The target is an acyl-CoA N-acyltransferase from Desulfoluna.

Target sequence: MAEMTIREARVQDADTLADMIRLSHRDVAERFDLTKENCPKHPSFCLDSWVQADFQRGVRYFFLDTDGSPSGCMALERASDQEMYVERLSVLPHRRRCGAGIRLVAHALGEAANLGVDTLGIGIISEFSELKAWYRSLGFETESVKHFDHLPFEVCFMKRWVPVTV

Starting nanobody, numbered sequentially along the chain: QVQLVESGGGLVQPGGSLRLSCAASGFLLRNNDMNWYRQVPGQGLEWVTSIDTQGDTKYADSVKGRFTVSRDNPKSTVSLQMNSLKPEDTGVYYCMAKGVRIYAPAHWGQGTQVTVSS

Predicted complex (target, then binder):
């Protein structure tokens, strides 16, 4: 049985986080023809300096470890008193379909609940139907679809309500 | 709700100074690159200056050396100090917040009028 645990990352982990984010999103960039020229901020191009800057502004990162080795990560950003976003959700390719993504989202919901936040949100490439269906299976619903002049795709924003803990 | 409110505009003579303020509510300023734009009469919207989440600043050539942007994340404010004002600086000045998330929306204020006239 694979043992999965979640731990909060520290700024000293920025290199490891950036490597994991790049590797985990490389197939998405290939699929949608994303390059540093047309989508320079895509997670498949993540630098350790991006992660360091995120830490400086108060973004929290979490590792998912499988059998003692890092196999996934995510960033949690509080956008307002009411909204939190999951950013850069990453699972190494060989660790997919083992529940790592579900475990990370469950942790994000727990953190959001502890902070009293109303919604957990994400943004995805709108044409990425499989990922959209996966988030729907986790209780997310489409909030909006938007065009951005600087992106070669439409973005689907999805959200779900955060359970109230008693 | 997200809100940006500019203040500090007014009428000033050439060579004078003004200090604009932008107060943010409903979101965390520290998560946003902050910008000033201006709309000059009879022209489109012109970028004036930016200050990113790490405090690094950039300025349009037309205002370099005369304008200084700053931010105070705990007070949720951005300021624009405008010195040596010229008639061509006349316009409506807008504060704009752009979140650093790849997909973050932009938020705009309603603007404050600056008039430089003898």
């Amino acid at each position: 049985m694979a043992e999965m645990t979640i731990r909060e990352a520290r700024v000293q982990d920025a290199d490891t986080l950036a490597d994991m984010i790049r590797l985990s999103h490389r197939d998405v960039a290939e699929r949608f023809d994303l390059t540093k020229e047309n989508c320079p901020k895509h997670p498949s191009f993540c630098l350790d300096s991006w992660v360091q800057a995120d830490f400086q502004r108060g973004v929290r990162y979490f590792f998912l470890d499988t059998d003692g080795s890092p196999s996934g990560c995510m960033a949690l950003e509080r956008a307002s008193d009411q909204e939190m976003y999951v950013e850069r959700l990453s699972v190494l390719p060989h660790r997919r379909r083992c529940g790592a993504g579900i475990r990370l989202v469950a942790h994000a919901l727990g953190e959001a609940a502890n902070l009293g936040v109303d919604t957990l949100g994400i943004g995805i490439i709108s044409e990425f139907s499989e990922l959209k269906a996966w988030y729907r299976s986790l209780g997310f619903e489409t909030e909006s679809v938007k065009h951005f002049d600087h992106l070669p795709f439409e973005v689907c924003f999805m959200k779900r309500w955060v359970p109230v803990t008693v | 709700q997200v809100q940006l409110v500019e203040s500090g505009g007014g009428l000033v003579q050439p060579g004078g100074s003004l200090r604009l303020s932008c107060a943010a509510s409903g979101f965390l300023l520290r998560n946003n690159d902050m910008n000033w734009y201006r709309q000059v009469p009879g022209q489109g919207l012109e970028w004036v200056t930016s200050i990113d989440t790490q405090g690094d600043t950039k300025y349009a050539d037309s205002v370099k050396g005369r304008f200084t942007v700053s931010r105070d994340n705990p007070k949720s404010t951005v300021s624009l100090q405008m010195n040596s004002l010229k008639p061509e600086d006349t316009g409506v000045y807008y504060c704009m917040a752009k979140g650093v998330r790849i997909y973050a929306p932009a938020h705009w204020g309603q603007g404050t009028q600056v008039t430089v006239s003898s």

Every structure here is computed, and every verdict on binding is derived from those models rather than measured.

## Design 1: position 31

The binder receives lysine in place of Asn31, a CDR1 residue that hydrogen-bonds to the target's Arg57 and Arg78 backbone and rests against Glu77. Predicted binding is reduced, and the starting design remains the current lead. The model cannot place the variant reliably. Lysine probably fails to reproduce the amide's hydrogen bonds, and it would bring positive charge near the target's arginines.

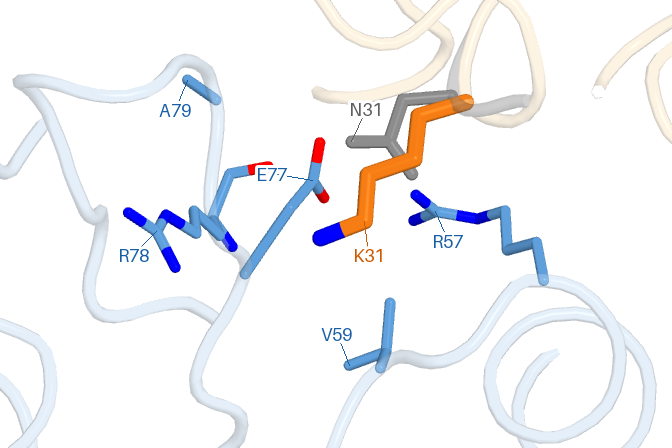
Lysine in place of Asn31, laid onto the earlier pose near target Arg57, Glu77 and Arg78, with the old side chain gray, the new one orange and target residues blue. The close-ups each come from a single predicted structure, whose polar contacts are dashed; the text counts only contacts that most of the models share.

## Design 2: position 31 again

Threonine in place of Asn31 puts a short hydroxyl side chain at the same hydrogen-bonding site. This underperforms in silico and is dropped. The pose is uncertain, but threonine may lack the reach and geometry to link the target's Arg57 and Arg78.

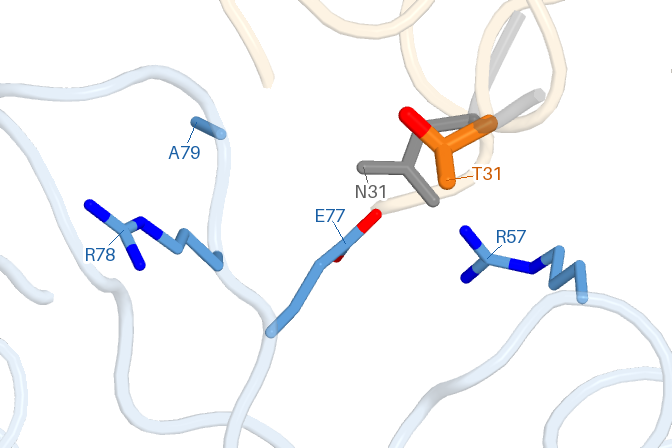
Threonine in place of Asn31, with target Arg57, Glu77 and Arg78.

## Design 3: position 102

In CDR3, the mutation is leucine in place of Ile102, which lies against the target's Lys41, His42 and Leu151. Predicted binding is unchanged, so the current lead keeps isoleucine. Leucine retains only the Lys41 contact, suggesting that the exact fit here is not critical.

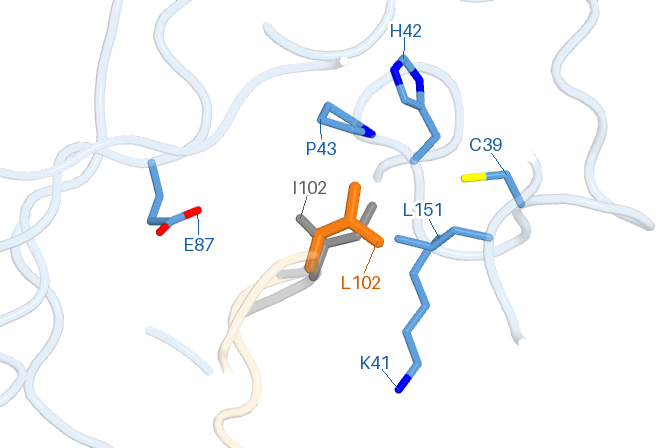
Leucine in place of Ile102, with target Lys41, His42 and Leu151.

## Design 4: positions 30 and 104

This design has tyrosine in place of Arg30, which hydrogen-bonds to the backbone of target Arg57, and glycine in place of Ala104, which grazes target Phe148. The pair is predicted to impair binding and is discarded. No dependable pose emerges. A lost hydrogen bond or a floppier CDR3 could be responsible, and the two cannot be separated.

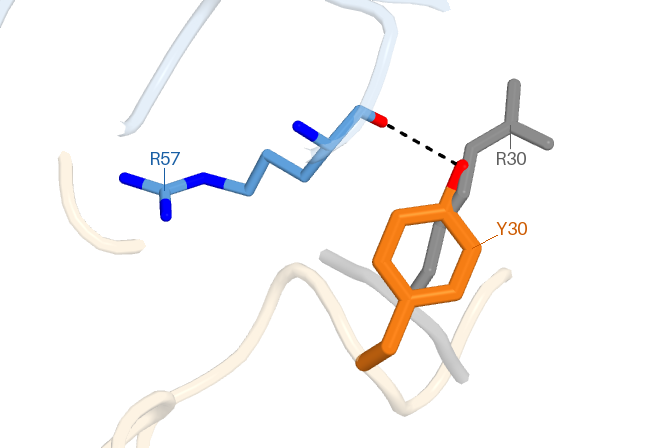
Tyrosine in place of Arg30, with target Arg57.

## Design 5: position 102 again

Arginine in place of Ile102 brings a charge to the contact with target Lys41, His42 and Leu151. The mutation is predicted to be tolerated, without displacing the current lead. Arginine leans on target Pro43 instead, and the binder's Arg101 loses its salt bridge to target Glu77. That bridge may therefore contribute little.

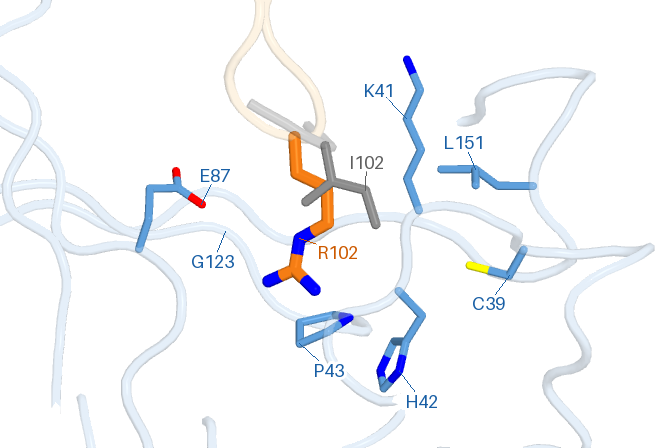
Arginine in place of Ile102, with target Lys41, His42, Pro43 and Leu151.

## Design 6: position 103

Next comes histidine in place of Tyr103, whose ring sits among the target's Gly123, Leu151, Phe153, Val155 and Phe157. The result is a predicted loss, and tyrosine stays. The variant's placement is unreliable, though a smaller, more polar ring plausibly fills this hydrophobic patch less well.

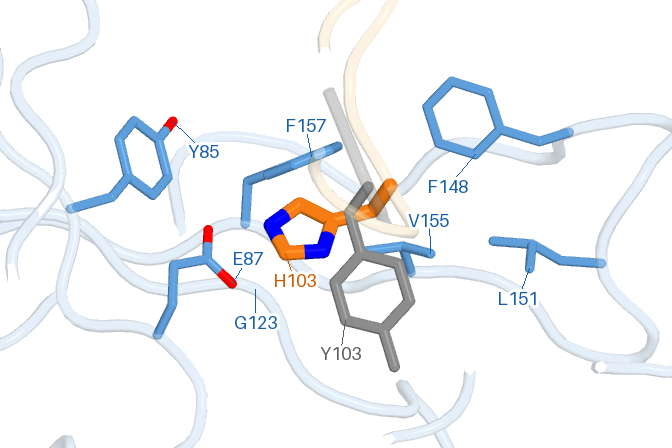
Histidine in place of Tyr103, with target Gly123, Leu151, Val155 and Phe157.

## Design 7: positions 26 and 103

The binder takes histidine in place of Gly26, which brushes target Ser80, and isoleucine in place of Tyr103, the ring in the hydrophobic patch. Predicted binding is sharply reduced, and neither mutation is kept. There is no trustworthy pose to inspect. Hydrophobicity may not suffice without a broad ring, although the mutation at 26 could share the blame.

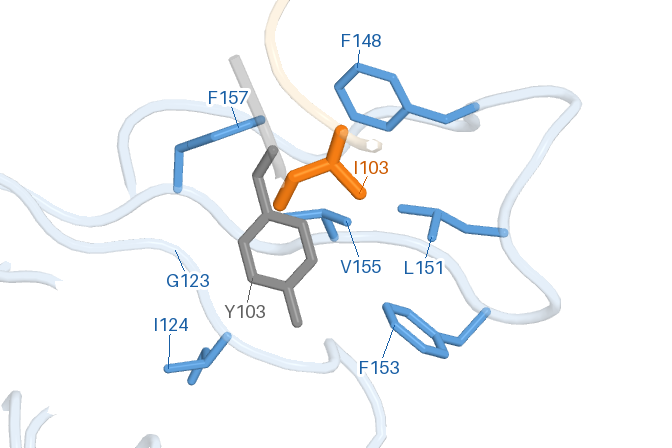
Isoleucine in place of Tyr103, laid onto the earlier pose near target Gly123, Phe153, Val155 and Phe157.

## Design 8: position 26

Asparagine in place of Gly26 adds a side chain where CDR1 only skims target Ser80. Predicted binding holds level, and the current lead stands. Asparagine makes the same marginal contact, as might be expected at the rim of an interface.

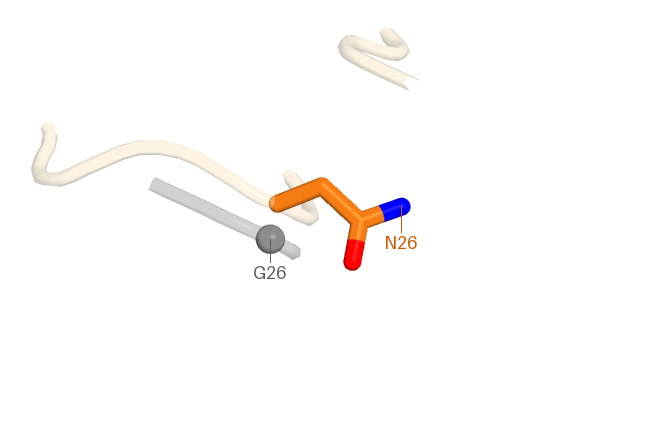
Asparagine in place of Gly26, with no target residue close enough to be drawn.

## Design 9: positions 103 and 104

CDR3 gets glutamine in place of Tyr103, at the hydrophobic patch, and tyrosine in place of Ala104, which lightly touches target Phe148. A large predicted loss rules out the pair. The model finds no convincing arrangement. Glutamine likely suits the patch poorly, and a ring one position along may be unable to substitute or may itself crowd the site.

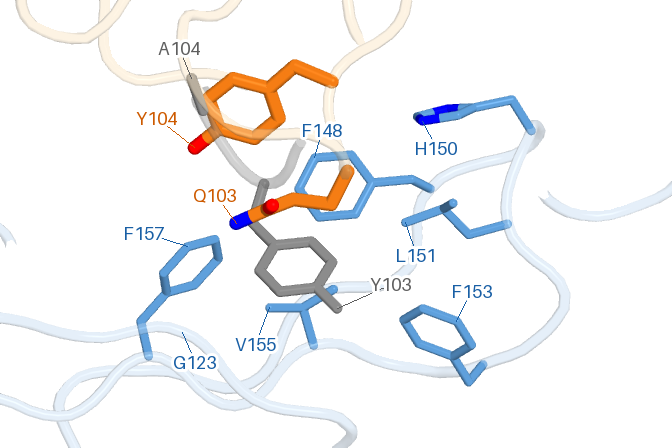
Glutamine in place of Tyr103 and tyrosine in place of Ala104, with target Phe148, Leu151, Phe153 and Phe157.

## Design 10: positions 28 and 56

Here the mutations are isoleucine in place of Leu28, which rests on target Arg78, and serine in place of Asp56, a CDR2 residue with no consistent target contact. Together they are predicted to be damaging and are set aside. The pose is unresolved. Isoleucine's branching near the backbone might spoil the Arg78 contact, but an indirect effect of serine is also possible.

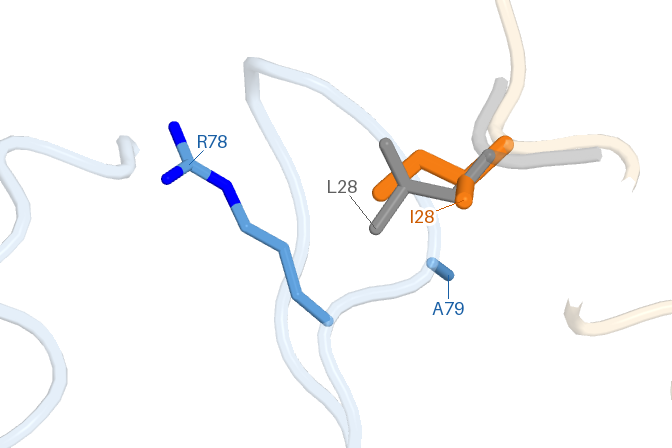
Isoleucine in place of Leu28, with target Arg78 and Ala79.

## Design 11: position 104

Asparagine in place of Ala104 alters a residue that scarcely meets target Phe148. The variant underperforms in silico, so alanine is retained. With no reliable pose and so faint an original contact, the interface offers no clear explanation. Alanine may help shape the loop around the binder's Tyr103.

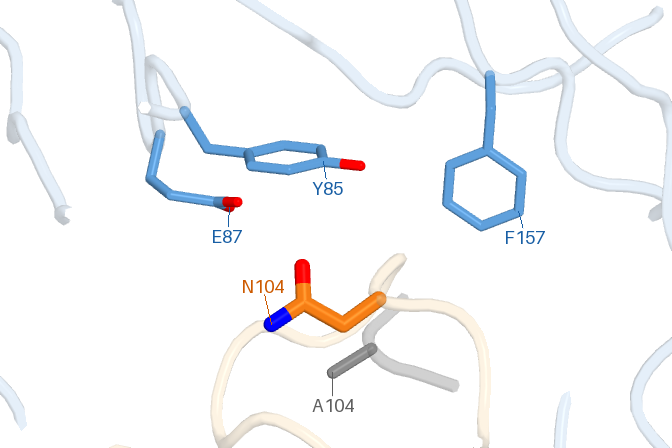
Asparagine in place of Ala104, with target Tyr85, Glu87 and Phe157.

## Design 12: a return to position 102

Valine in place of Ile102 shortens the side chain facing target Lys41, His42 and Leu151. This is predicted to impair binding and is not adopted. The variant does not settle into a credible pose. Since leucine and arginine are both tolerated, the position seems to need reach more than one particular chemistry.

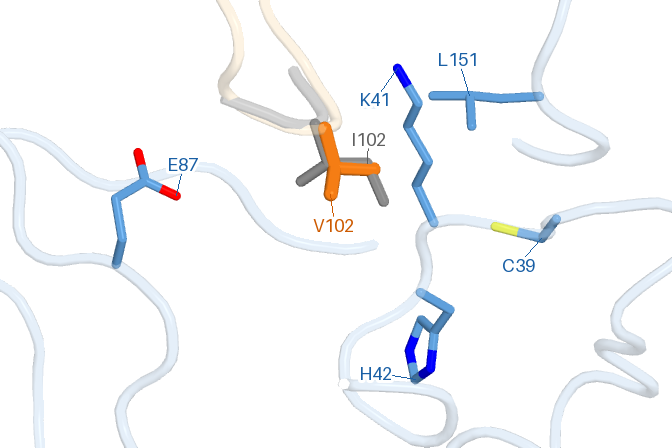
Valine in place of Ile102, with target Lys41, His42 and Leu151.

## Design 13: position 28

Alanine in place of Leu28 trims the side chain lying on target Arg78. Predicted binding is reduced, leaving the starting design as the current lead. The modelled placement is doubtful, but a methyl group probably offers too little surface to this part of the target.

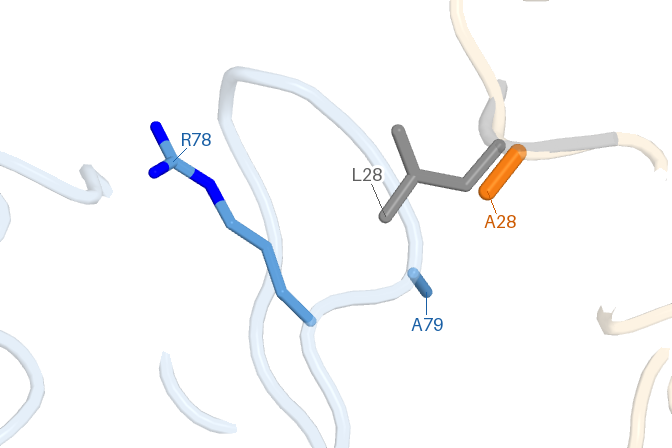
Alanine in place of Leu28, with target Arg78 and Ala79.

## Design 14: position 101

Aspartate in place of Arg101 reverses the charge of a CDR3 residue that contacts target Glu77 and Glu87, forming a salt bridge with the former. Predicted binding is improved, and this becomes the current lead.

Asp101 forms a salt bridge with target Arg88 while still touching Glu87, despite their like charges. The binder's Tyr103 trades target Leu151 and Phe157 for Ile124 and Ile125, its Pro105 meets target Tyr85, and its Asn31 loses the hydrogen bond to target Arg57. The new charge pairing and the repacked loop probably outweigh these costs.

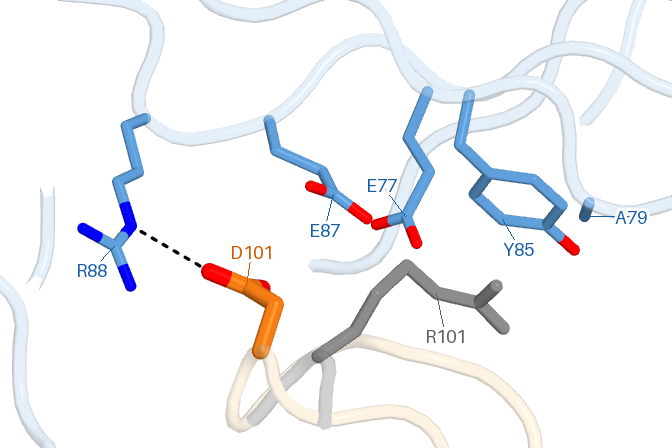
Aspartate in place of Arg101, with target Glu77, Tyr85, Glu87 and Arg88.

## Design 15: position 28 again

With Asp101 carried forward, the mutation is phenylalanine in place of Leu28, which has no stable target contact in the current lead. It outperforms in silico and takes over as the current lead. The ring spreads across target Arg78, Ala79, Ser80 and Asp81, and the residue forms a backbone-to-backbone hydrogen bond with Ala79. A large, flat side chain apparently secures CDR1 against this stretch, consistent with the predicted loss for alanine.

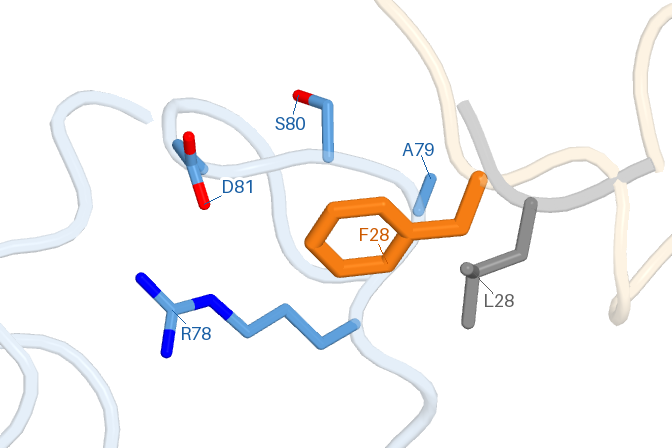
Phenylalanine in place of Leu28, with target Arg78, Ala79, Ser80 and Asp81.

## Design 16: positions 26 and 103 again

This design carries lysine in place of Gly26, at the fringe by target Ser80, and asparagine in place of Tyr103, now nestled against target Gly123, Ile124, Ile125, Phe153 and Val155. The combination is predicted to be severely damaging and is abandoned. No clear pose results. Losing the ring is the likelier cause, given the earlier designs at 103, though lysine's effect is not isolated.

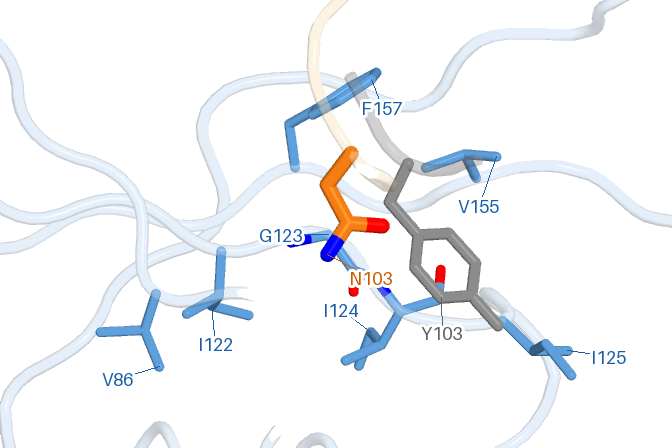
Asparagine in place of Tyr103, laid onto the earlier pose near target Gly123, Ile124, Ile125 and Val155.

## Design 17: positions 98 and 101

CDR3 receives asparagine in place of Lys98, which lies on target Phe148, and lysine in place of Asp101, the partner of target Arg88 and neighbour of Glu87. Predicted binding falls steeply, and the current lead is unchanged. The complex cannot be modelled with confidence. Lysine at 101 would forfeit the Arg88 salt bridge, and asparagine may miss Phe148, so either could contribute.

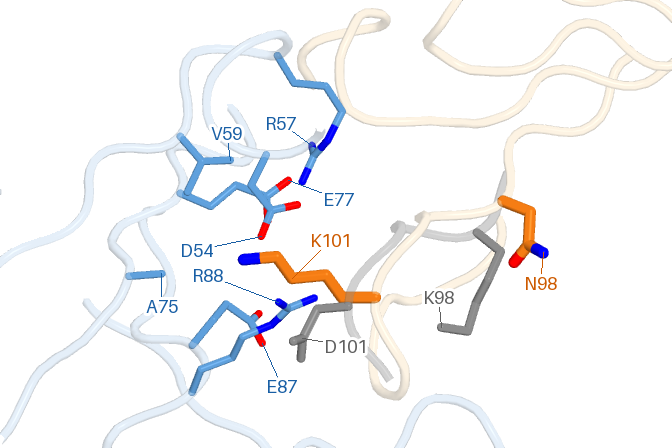
Lysine in place of Asp101 and asparagine in place of Lys98, with target Glu77, Glu87 and Arg88.

## Design 18: positions 31 and 53

The binder has glutamine in place of Asn31, which touches target Glu77 and hydrogen-bonds to the Arg78 backbone, and alanine in place of Thr53, a CDR2 residue resting on target Arg57. The pair yields a predicted gain and is carried forward.

Gln31 keeps those contacts and adds hydrogen bonds to target Arg57, including its backbone. The binder's Ala53 only grazes Arg57, while its Gln54 now meets the target's own Ala53. A longer amide may span the site better, and alanine may make room, but neither mutation can be credited alone.

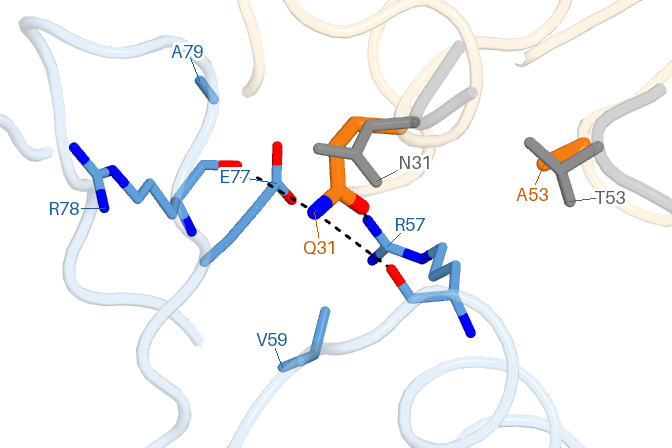
Glutamine in place of Asn31 and alanine in place of Thr53, with target Arg57, Glu77 and Arg78.

## What the predictions favor

Design 18 is the best overall. It combines Phe28, Gln31, Ala53 and Asp101, has a confidently modelled interface, and far outperforms the starting nanobody in silico.

Final sequence: QVQLVESGGGLVQPGGSLRLSCAASGFFLRQNDMNWYRQVPGQGLEWVTSIDAQGDTKYADSVKGRFTVSRDNPKSTVSLQMNSLKPEDTGVYYCMAKGVDIYAPAHWGQGTQVTVSS

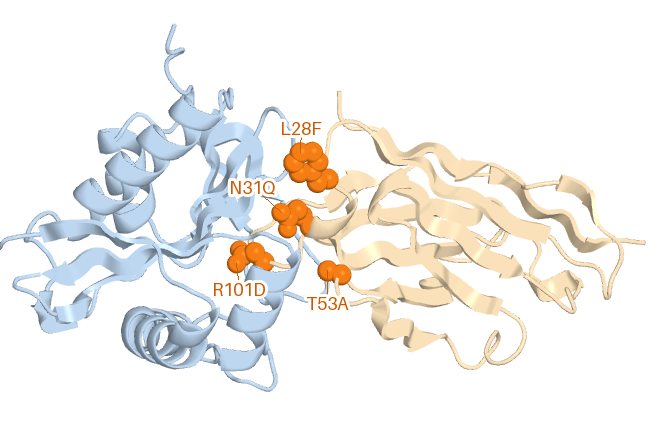
The final complex, with the target pale blue, the binder pale orange and side chains that differ from the start as orange spheres.

In CDR1, the predictions favor an aromatic ring at 28 along target Arg78 to Asp81, and an amide at 31 linking target Arg57 and Arg78. The binder's Arg30 also holds the Arg57 backbone, and its Asp33 pairs with target Lys41.

In CDR3, they favor aspartate at 101 facing target Arg88, a side chain longer than valine at 102, and tyrosine at 103 on the hydrophobic surface around target Ile124, Phe153 and Val155. The binder's Lys98, Val100 and Pro105 add packing against target Phe148, Arg57 and Tyr85, respectively.

They argue against alanine at 28, lysine or threonine at 31, valine at 102, and the replacements tried for Tyr103 and Ala104, though most of those last were tested only alongside another mutation.